Researcher: How does a small protein hold on to a surface where exposed aromatic rings lie among charged and polar side chains? It has to cover the greasy parts without stranding polar groups away from water. The surface here belongs to the lipoprotein SmpA/OmlA domain-containing protein from Methylibium, and its partner is a 66-residue minibinder.

The target sequence is: MSPPTLATASTAVRRMLTWIGALALSACAGYSPSGLPAGTPQAQVIEHMGPPTGRYALAPSGERLEFARGPMGKHTYMLDFDAEQRLLRWEQVLTEKNFYALQIGMSRDEVLQRIGHPSNVRFLSRQQHQLWSYRYDTPFCVWFQVSLDTSNKVAELGNNVDPQCDDLFDGR

The starting binder is: GYTIVVELRKGGYIKRLLLDKKGRPWIYIKRDQPGAGPNLYPVSRKRAREAKAYMEEQNKKLAAAQ

The two are predicted to dock like this:
């Protein structure tokens, strides 16, 4: 008769702690691509940053992967890969340079390829437009908004006050 | 009436930190196009200081670039 011993219980606890530790490490995906050199294999990028939030073809070859950190994060990283799935470059695309380069009449797909998925989507029932809102790192208490018409074309663009801004008028 | 504290013209937009008659800070953002309406809203004094510092730094960079 071989009753379980302290060694058996300790082994089970060590395996549980190992599993918990491994799971915790897997859940701590890298927020940014900082430190990833050019040539990094795409699989290693995904292991570091977690699953992409978007995927776009590049001309003439290769692809762009989106890593949005919204709705709570204020960053979206676009990583470009060559045809062999090796990292070429990356950019944090939620910038006023990129927002202000958007134009009326631009397609939904081109907006996605340039700045990725929004932090927030609303439907404007009177205009029948989708309103895409991009939260980003700015001192102006604003987010950037893109409205898309029923043909999925940009109808309106601009900054508006971010509704999560809590520090409007401190003398109220 | 508003008093302009600092202005930044960049990327096809005009941004201003304004003070109203009571000295309270406001942010003004407008596309640099005729007929575009501005977005004008009050902010905390802390936000105003951060925006002022940012716009001043950007203006220094623009001046250096000519």

Modeller: The structures and outcomes all come from computation, with no experimental test behind them. Each round alters the parent, meaning the best binder so far, and is judged against it.

Researcher: What happens on changing glycine 11 to aspartate?

Modeller: This loop glycine only grazes the target's Tyr100. The change is predicted to boost binding greatly, and the variant becomes the parent. Asp11 rests against target Lys97, so a favorable pairing of charges may contribute. Nearby, binder Tyr13 moves from the target's Tyr100 to Glu96 and Asn159, and binder Lys15 loses its hydrogen bond to Tyr100.

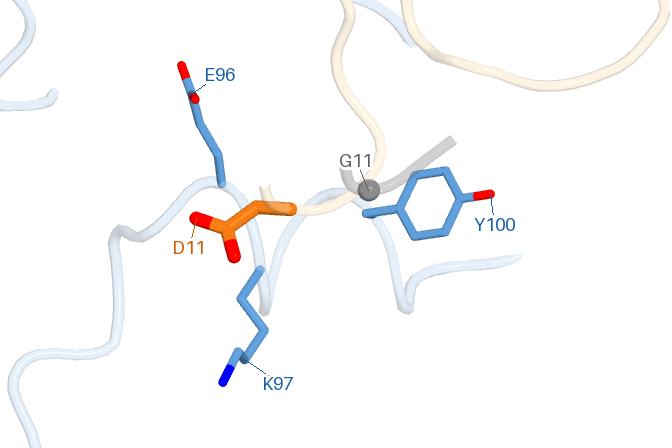
Glycine 11 to aspartate, with the old residue in gray, the new in orange, and target Glu96, Lys97 and Tyr100 in blue. Throughout, dashed lines are the polar contacts of just the one model drawn; the text counts only contacts that most of the models share.

Researcher: And serine 44 to arginine, in another loop?

Modeller: The serine lies against the target's Asp167 and hydrogen-bonds to its backbone. Predicted affinity is lower with arginine, so serine stays. Arg44 keeps the bond between the two backbones but loses the other, and binder Glu50 ends up near the like-charged Asp167. Either could account for the cost.

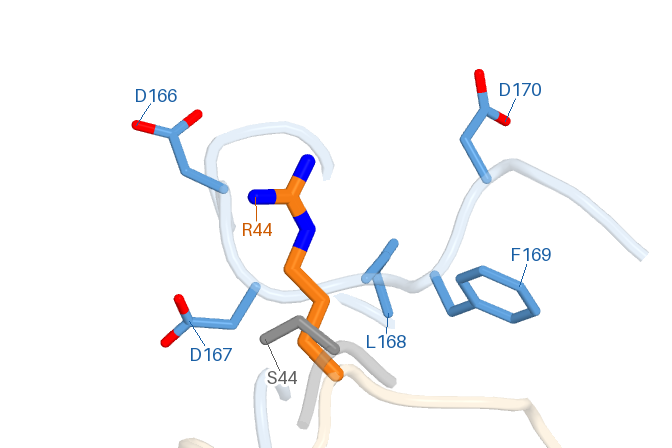
Serine 44 to arginine, beside the target stretch from Asp166 to Asp170.

Researcher: What about isoleucine 27 to asparagine together with tyrosine 54 to tryptophan?

Modeller: Both touch the target's Phe140, the isoleucine from the third strand and the tyrosine from the helix, where it also meets target Pro139. The pair is predicted to be strongly deleterious and is dropped. No reliable bound arrangement emerges. Disrupted nonpolar packing around Phe140 is plausible, but the blame cannot be divided.

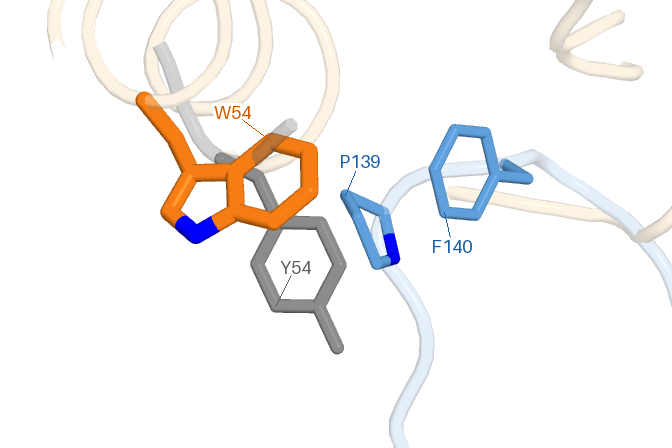
Tyrosine 54 to tryptophan near target Pro139 and Phe140, with the variant laid onto the parent's pose.

Researcher: How does asparagine 39 to leucine fare?

Modeller: From the fourth strand, the asparagine hydrogen-bonds to target Asn160. The leucine variant is predicted to bind more tightly and is carried forward. It trades that bond for packing against target Asn159 and Asn160. An exposed hydrogen bond competes with water, so covering this surface may be worth more.

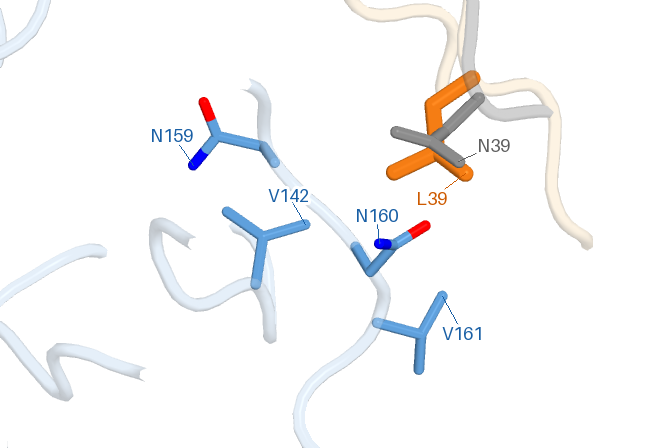
Asparagine 39 to leucine, with target Val142, Asn159, Asn160 and Val161.

Researcher: What does tyrosine 13 to phenylalanine do?

Modeller: This second-strand tyrosine touches the target's Glu96 and hydrogen-bonds to its Asn159. Removing the hydroxyl is predicted to be beneficial, and Phe13 joins the parent. The ring still meets Glu96 and now reaches target Tyr100 and Phe144, while binder Arg31 also contacts Phe144. Without a hydroxyl to satisfy, the ring probably settles more easily among aromatic neighbors.

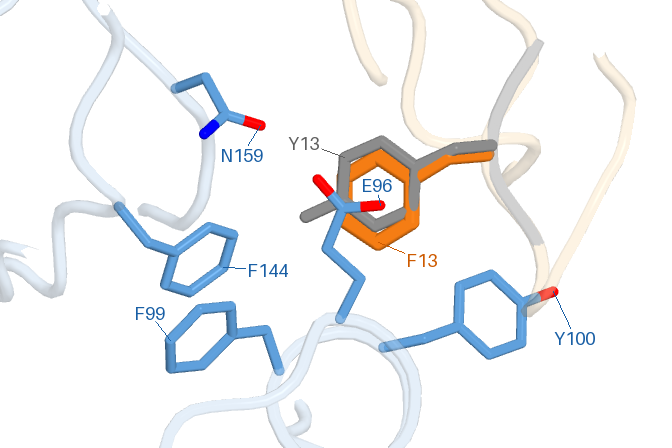
Tyrosine 13 to phenylalanine, among target Glu96, Phe99, Tyr100, Phe144 and Asn159.

Researcher: And leucine 39 to histidine?

Modeller: The leucine lies across target Asn159 and Asn160. Histidine is predicted to diminish binding sharply, so leucine remains. His39 touches Asn159 and bonds to its backbone but leaves Asn160, and binder Phe13 loses target Phe144. As with asparagine, a hydrogen bond here seems a poor substitute for nonpolar cover.

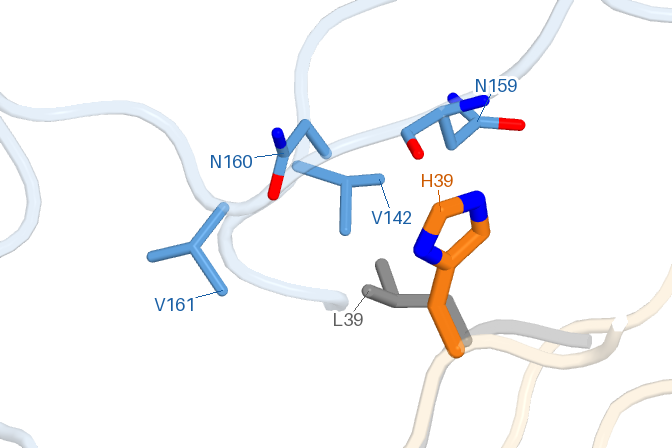
Leucine 39 to histidine, with target Val142, Asn159, Asn160 and Val161.

Researcher: Suppose a round combines valine 43 to tyrosine with arginine 47 to valine.

Modeller: The loop valine just brushes target Leu168. The helix arginine bonds to the backbone of target Pro139, touches Cys141 and forms a salt bridge with Asp167. Predicted affinity is far lower, and neither change is kept. The variant cannot be placed on the target with confidence, so contacts cannot tell us which change is responsible.

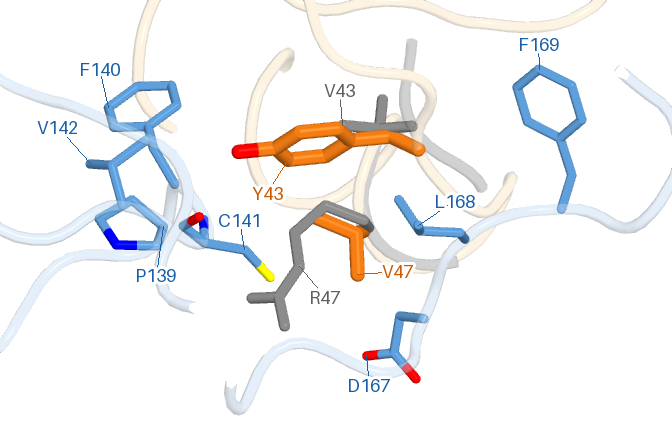
Valine 43 to tyrosine and arginine 47 to valine, with target residues including Pro139, Cys141, Asp167 and Leu168.

Researcher: What about arginine 45 to lysine?

Modeller: At the start of the helix, this arginine meets target Asp170 through packing, a salt bridge and a backbone hydrogen bond. The change is predicted to be neutral, and the parent stands. Lys45 keeps only the backbone bond, which suggests that the salt bridge adds little.

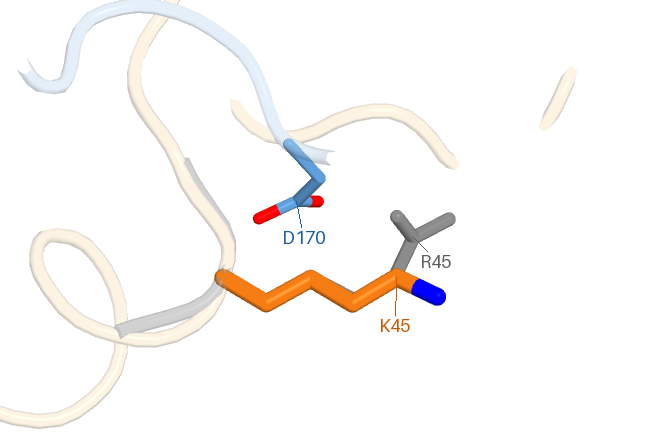
Arginine 45 to lysine, beside target Asp170.

Researcher: And tyrosine 54 to methionine?

Modeller: The tyrosine rests on target Pro139 and Phe140. With methionine, the design is predicted to bind much more weakly and is set aside. Met54 touches the same residues, so the contacts alone don't explain this. Perhaps the tyrosine ring fits them in a way a flexible chain cannot.

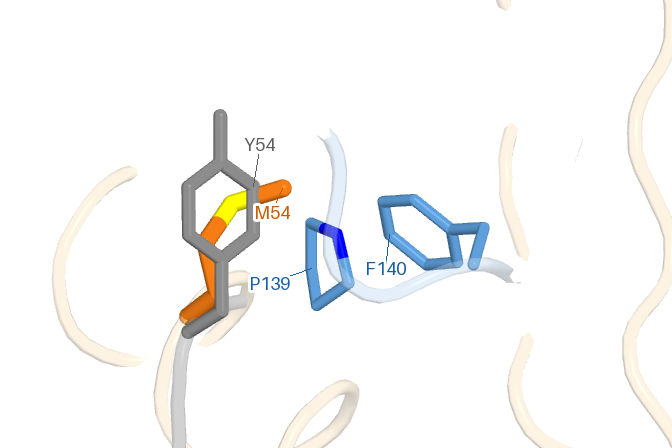
Tyrosine 54 to methionine, against target Pro139 and Phe140.

Researcher: What comes of aspartate 32 to glutamate?

Modeller: This loop residue hydrogen-bonds to target Tyr100 through its own backbone. Predicted affinity is essentially unchanged, and aspartate stays. Glu32 makes the same bond, which presumably depends little on side-chain length.

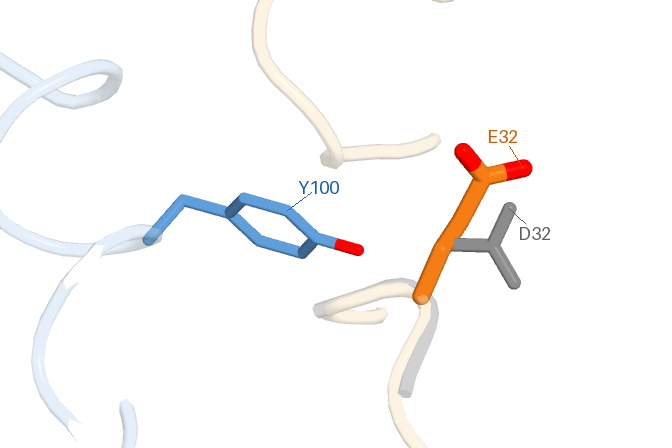
Aspartate 32 to glutamate, near target Tyr100.

Researcher: How about leucine 39 to phenylalanine?

Modeller: Leucine's partners are still target Asn159 and Asn160. The variant is predicted to bind about as tightly, so leucine is retained. The ring adds target Val142 and Val161, while binder Ile29 loses target Phe140. The position appears to favor nonpolar side chains without rewarding extra bulk.

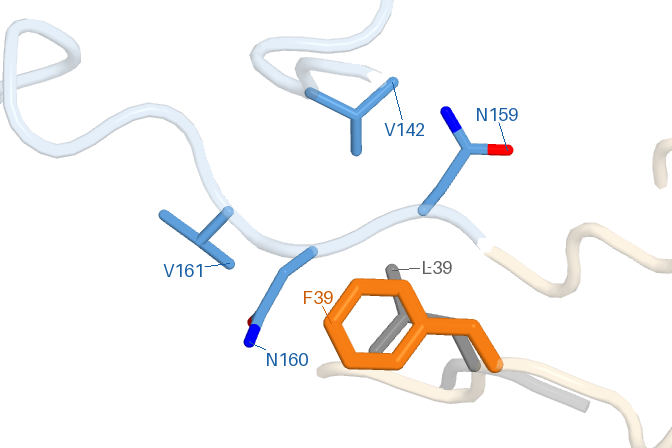
Leucine 39 to phenylalanine, with target Val142, Asn159, Asn160 and Val161.

Researcher: What of glutamine 33 to tryptophan with arginine 47 to leucine?

Modeller: The loop glutamine touches target Tyr100 and bonds to its backbone, while the arginine engages target Pro139, Cys141 and Asp167. Together the changes are predicted to diminish binding and are not adopted. Trp33 meets target Phe99, Tyr100, Phe144 and Leu157 and bonds to the Leu102 backbone. Leu47 touches Cys141 and Asp167 without arginine's polar bonds. Binder Phe13 and Arg31 both lose Phe144, so tryptophan may displace its neighbors, though neither change is isolated.

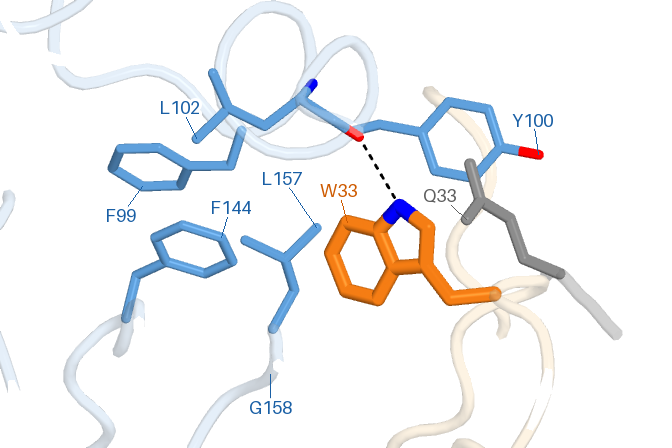
Glutamine 33 to tryptophan, among target Phe99, Tyr100, Leu102, Phe144 and Leu157.

Researcher: And glycine 12 to isoleucine with serine 44 to alanine?

Modeller: The loop glycine scarcely reaches target Tyr100. The serine now bonds to the backbones of target Asp167 and Leu168 and lies along Leu168, Phe169 and Asp170. This combination is predicted to be highly deleterious and is discarded. It yields no trustworthy complex. Lost glycine flexibility or the missing serine hydroxyl could each be the cause.

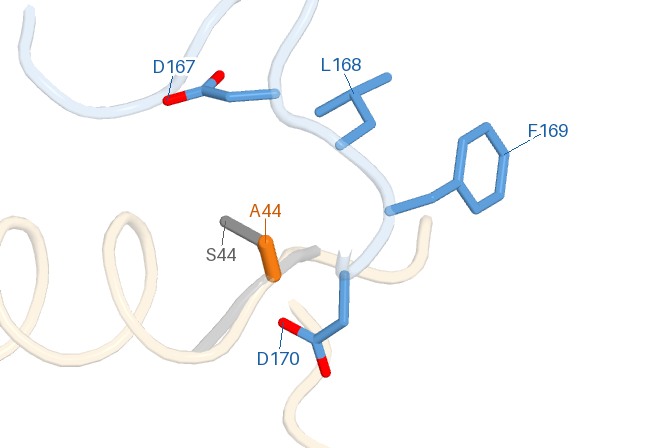
Serine 44 to alanine beside target Asp167 through Asp170, with the variant superimposed on the parent's pose.

Researcher: What happens with aspartate 11 to tyrosine?

Modeller: The aspartate sits against target Glu96 and Lys97. Predicted affinity is much lower with tyrosine, so the parent is unchanged. Tyr11 keeps both contacts and adds target Tyr100, but binder Phe13 and Arg31 lose target Phe144, and binder Ile29 loses target Phe140. Removing the negative charge near Lys97 may matter, as may the shifted packing.

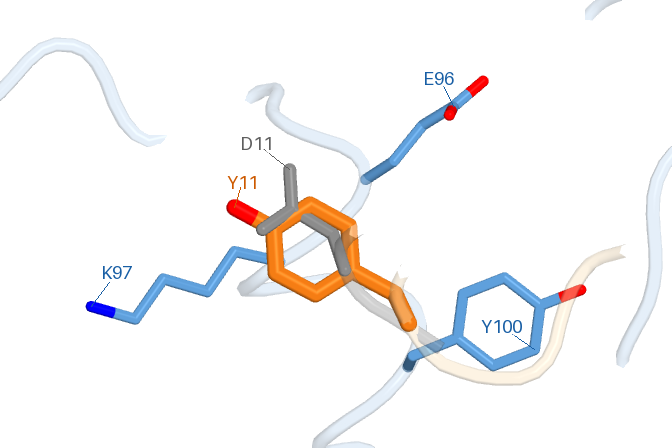
Aspartate 11 to tyrosine, with target Glu96, Lys97 and Tyr100.

Researcher: And aspartate 11 to glutamine?

Modeller: Starting from the same contacts with target Glu96 and Lys97, this change is predicted to diminish binding greatly, and aspartate stays. Gln11 finds no lasting partner, and binder Phe13 and Ile29 lose some packing. Since glycine, tyrosine and glutamine all fall well short, aspartate's charge or its influence on loop shape probably matters.

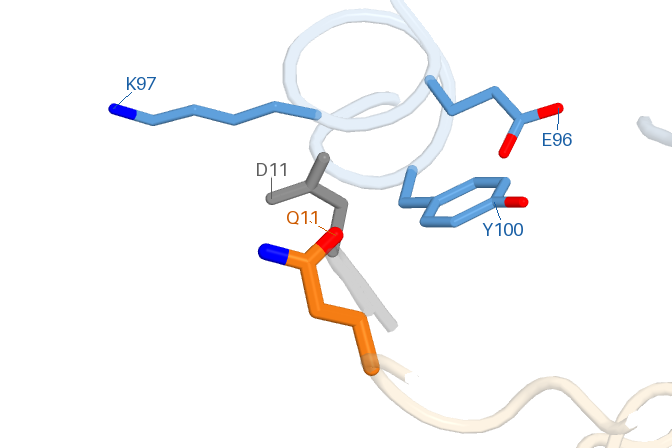
Aspartate 11 to glutamine, with target Glu96, Lys97 and Tyr100.

Researcher: How does serine 44 to tyrosine turn out?

Modeller: The serine nestles against the target loop from Asp167 to Asp170, bonding to its backbone. The tyrosine variant is predicted to bind far more weakly and is dropped. Its placement is too uncertain to read contacts from. Taken with arginine, it suggests that large side chains suit this close approach poorly.

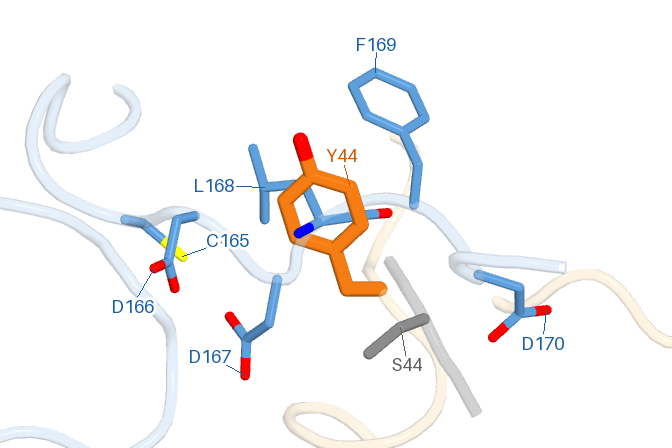
Serine 44 to tyrosine near target Cys165 through Asp170, with the variant overlaid on the parent's pose.

Researcher: What about glutamate 50 to serine?

Modeller: This helix glutamate lies near the target's Asp167, another negative charge. The change is predicted to be neutral, so glutamate remains. Ser50 removes that pairing and only skims target Pro139. The repulsion may be mild because water screens it.

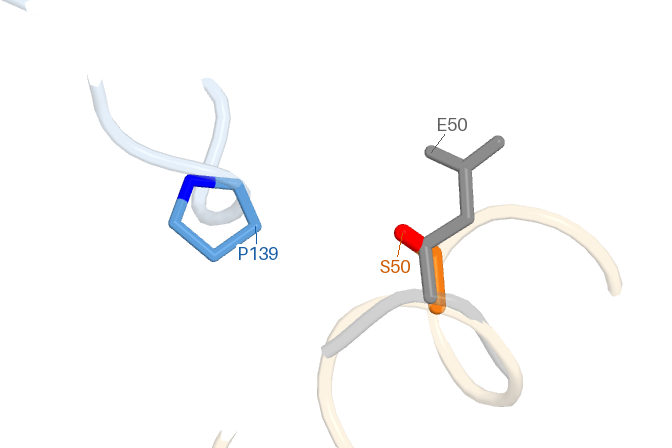
Glutamate 50 to serine, near target Pro139.

Researcher: And arginine 31 to methionine with glycine 37 to arginine?

Modeller: The third-strand arginine bonds to the backbones of target Tyr100 and Leu102 and touches Phe144 and Leu157. The loop glycine has no stable contact. Predicted affinity is higher, and both changes enter the parent. Met31 lies against target Phe99, Tyr100, Phe144 and Leu157. Arg37 forms a salt bridge with target Glu156 and hydrogen-bonds to Gln145 and the backbones of Leu157 and Asn159. Both the nonpolar fit and the new polar network could help, but their shares are unknown.

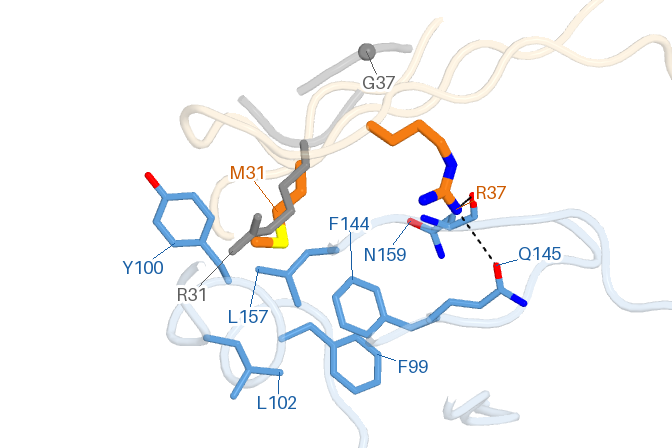
Arginine 31 to methionine and glycine 37 to arginine, with target residues including Phe99, Tyr100, Phe144, Gln145 and Leu157.

Researcher: What follows from lysine 15 to valine with arginine 47 to methionine?

Modeller: The second-strand lysine forms a salt bridge with target Glu96 and touches Phe140. In this parent, the arginine contacts only target Cys141. Predicted affinity is about the same, and neither change is taken up. Val15 keeps Phe140, Met47 meets target Phe140, Cys141 and Asp167, and binder Lys46 gains a salt bridge with Asp167. Gains and losses may cancel.

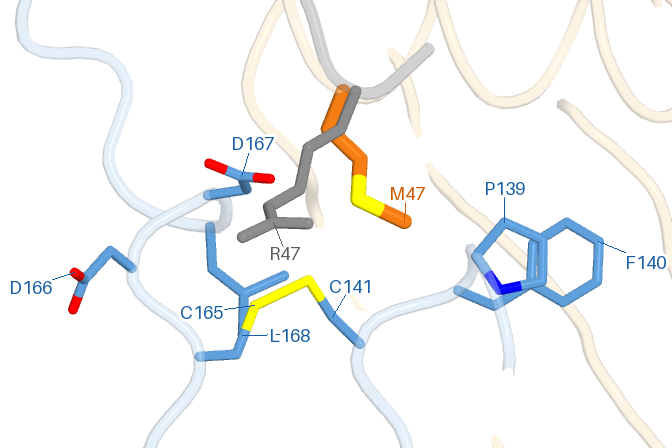
Arginine 47 to methionine, with target residues including Phe140, Cys141 and Asp167.

Researcher: Which design comes out best overall?

Modeller: The one carrying glycine 11 to aspartate, tyrosine 13 to phenylalanine, arginine 31 to methionine, glycine 37 to arginine and asparagine 39 to leucine. It is predicted to bind far more tightly than the start, with a confidently modelled interface.

Its sequence is: GYTIVVELRKDGFIKRLLLDKKGRPWIYIKMDQPGARPLLYPVSRKRAREAKAYMEEQNKKLAAAQ

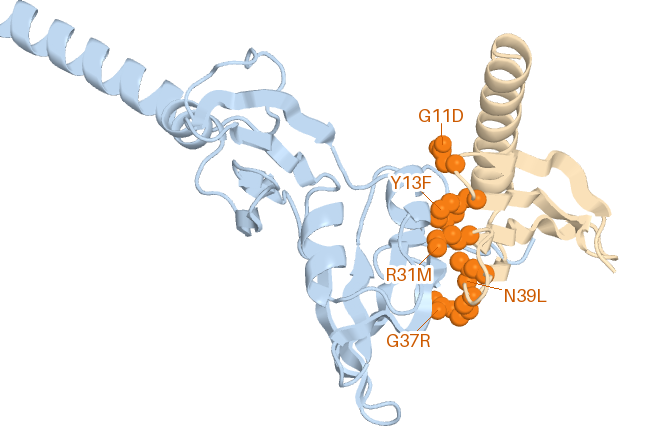
The whole final complex, with the target pale blue, the binder pale orange and side chains that differ from the start as orange spheres.

Researcher: So what does this target want from a binder?

Modeller: The predictions favor nonpolar cover over two patches. Binder Phe13 and Met31 meet the target's Phe99, Tyr100 and Phe144, while binder Ile27, Ile29, Ala51, Tyr54 and Met55 surround its Phe140, with tyrosine preferred at 54. Binder position 39 does best with leucine or phenylalanine, even though it faces asparagines.

Around those patches, they favor aspartate at binder position 11, beside target Lys97, and a small serine at 44, where the two backbones meet. Arginine at 37, reaching target Glu156, is favored in company with methionine at 31. Binder positions 32, 45 and 50 tolerate the replacements tried.

The predictions argue against bulk at binder position 44, polar side chains at 39, and giving up Asp11 or Tyr54. They also caution against adding a large ring merely to touch more of the target, since its neighbors can lose their own contacts in the exchange.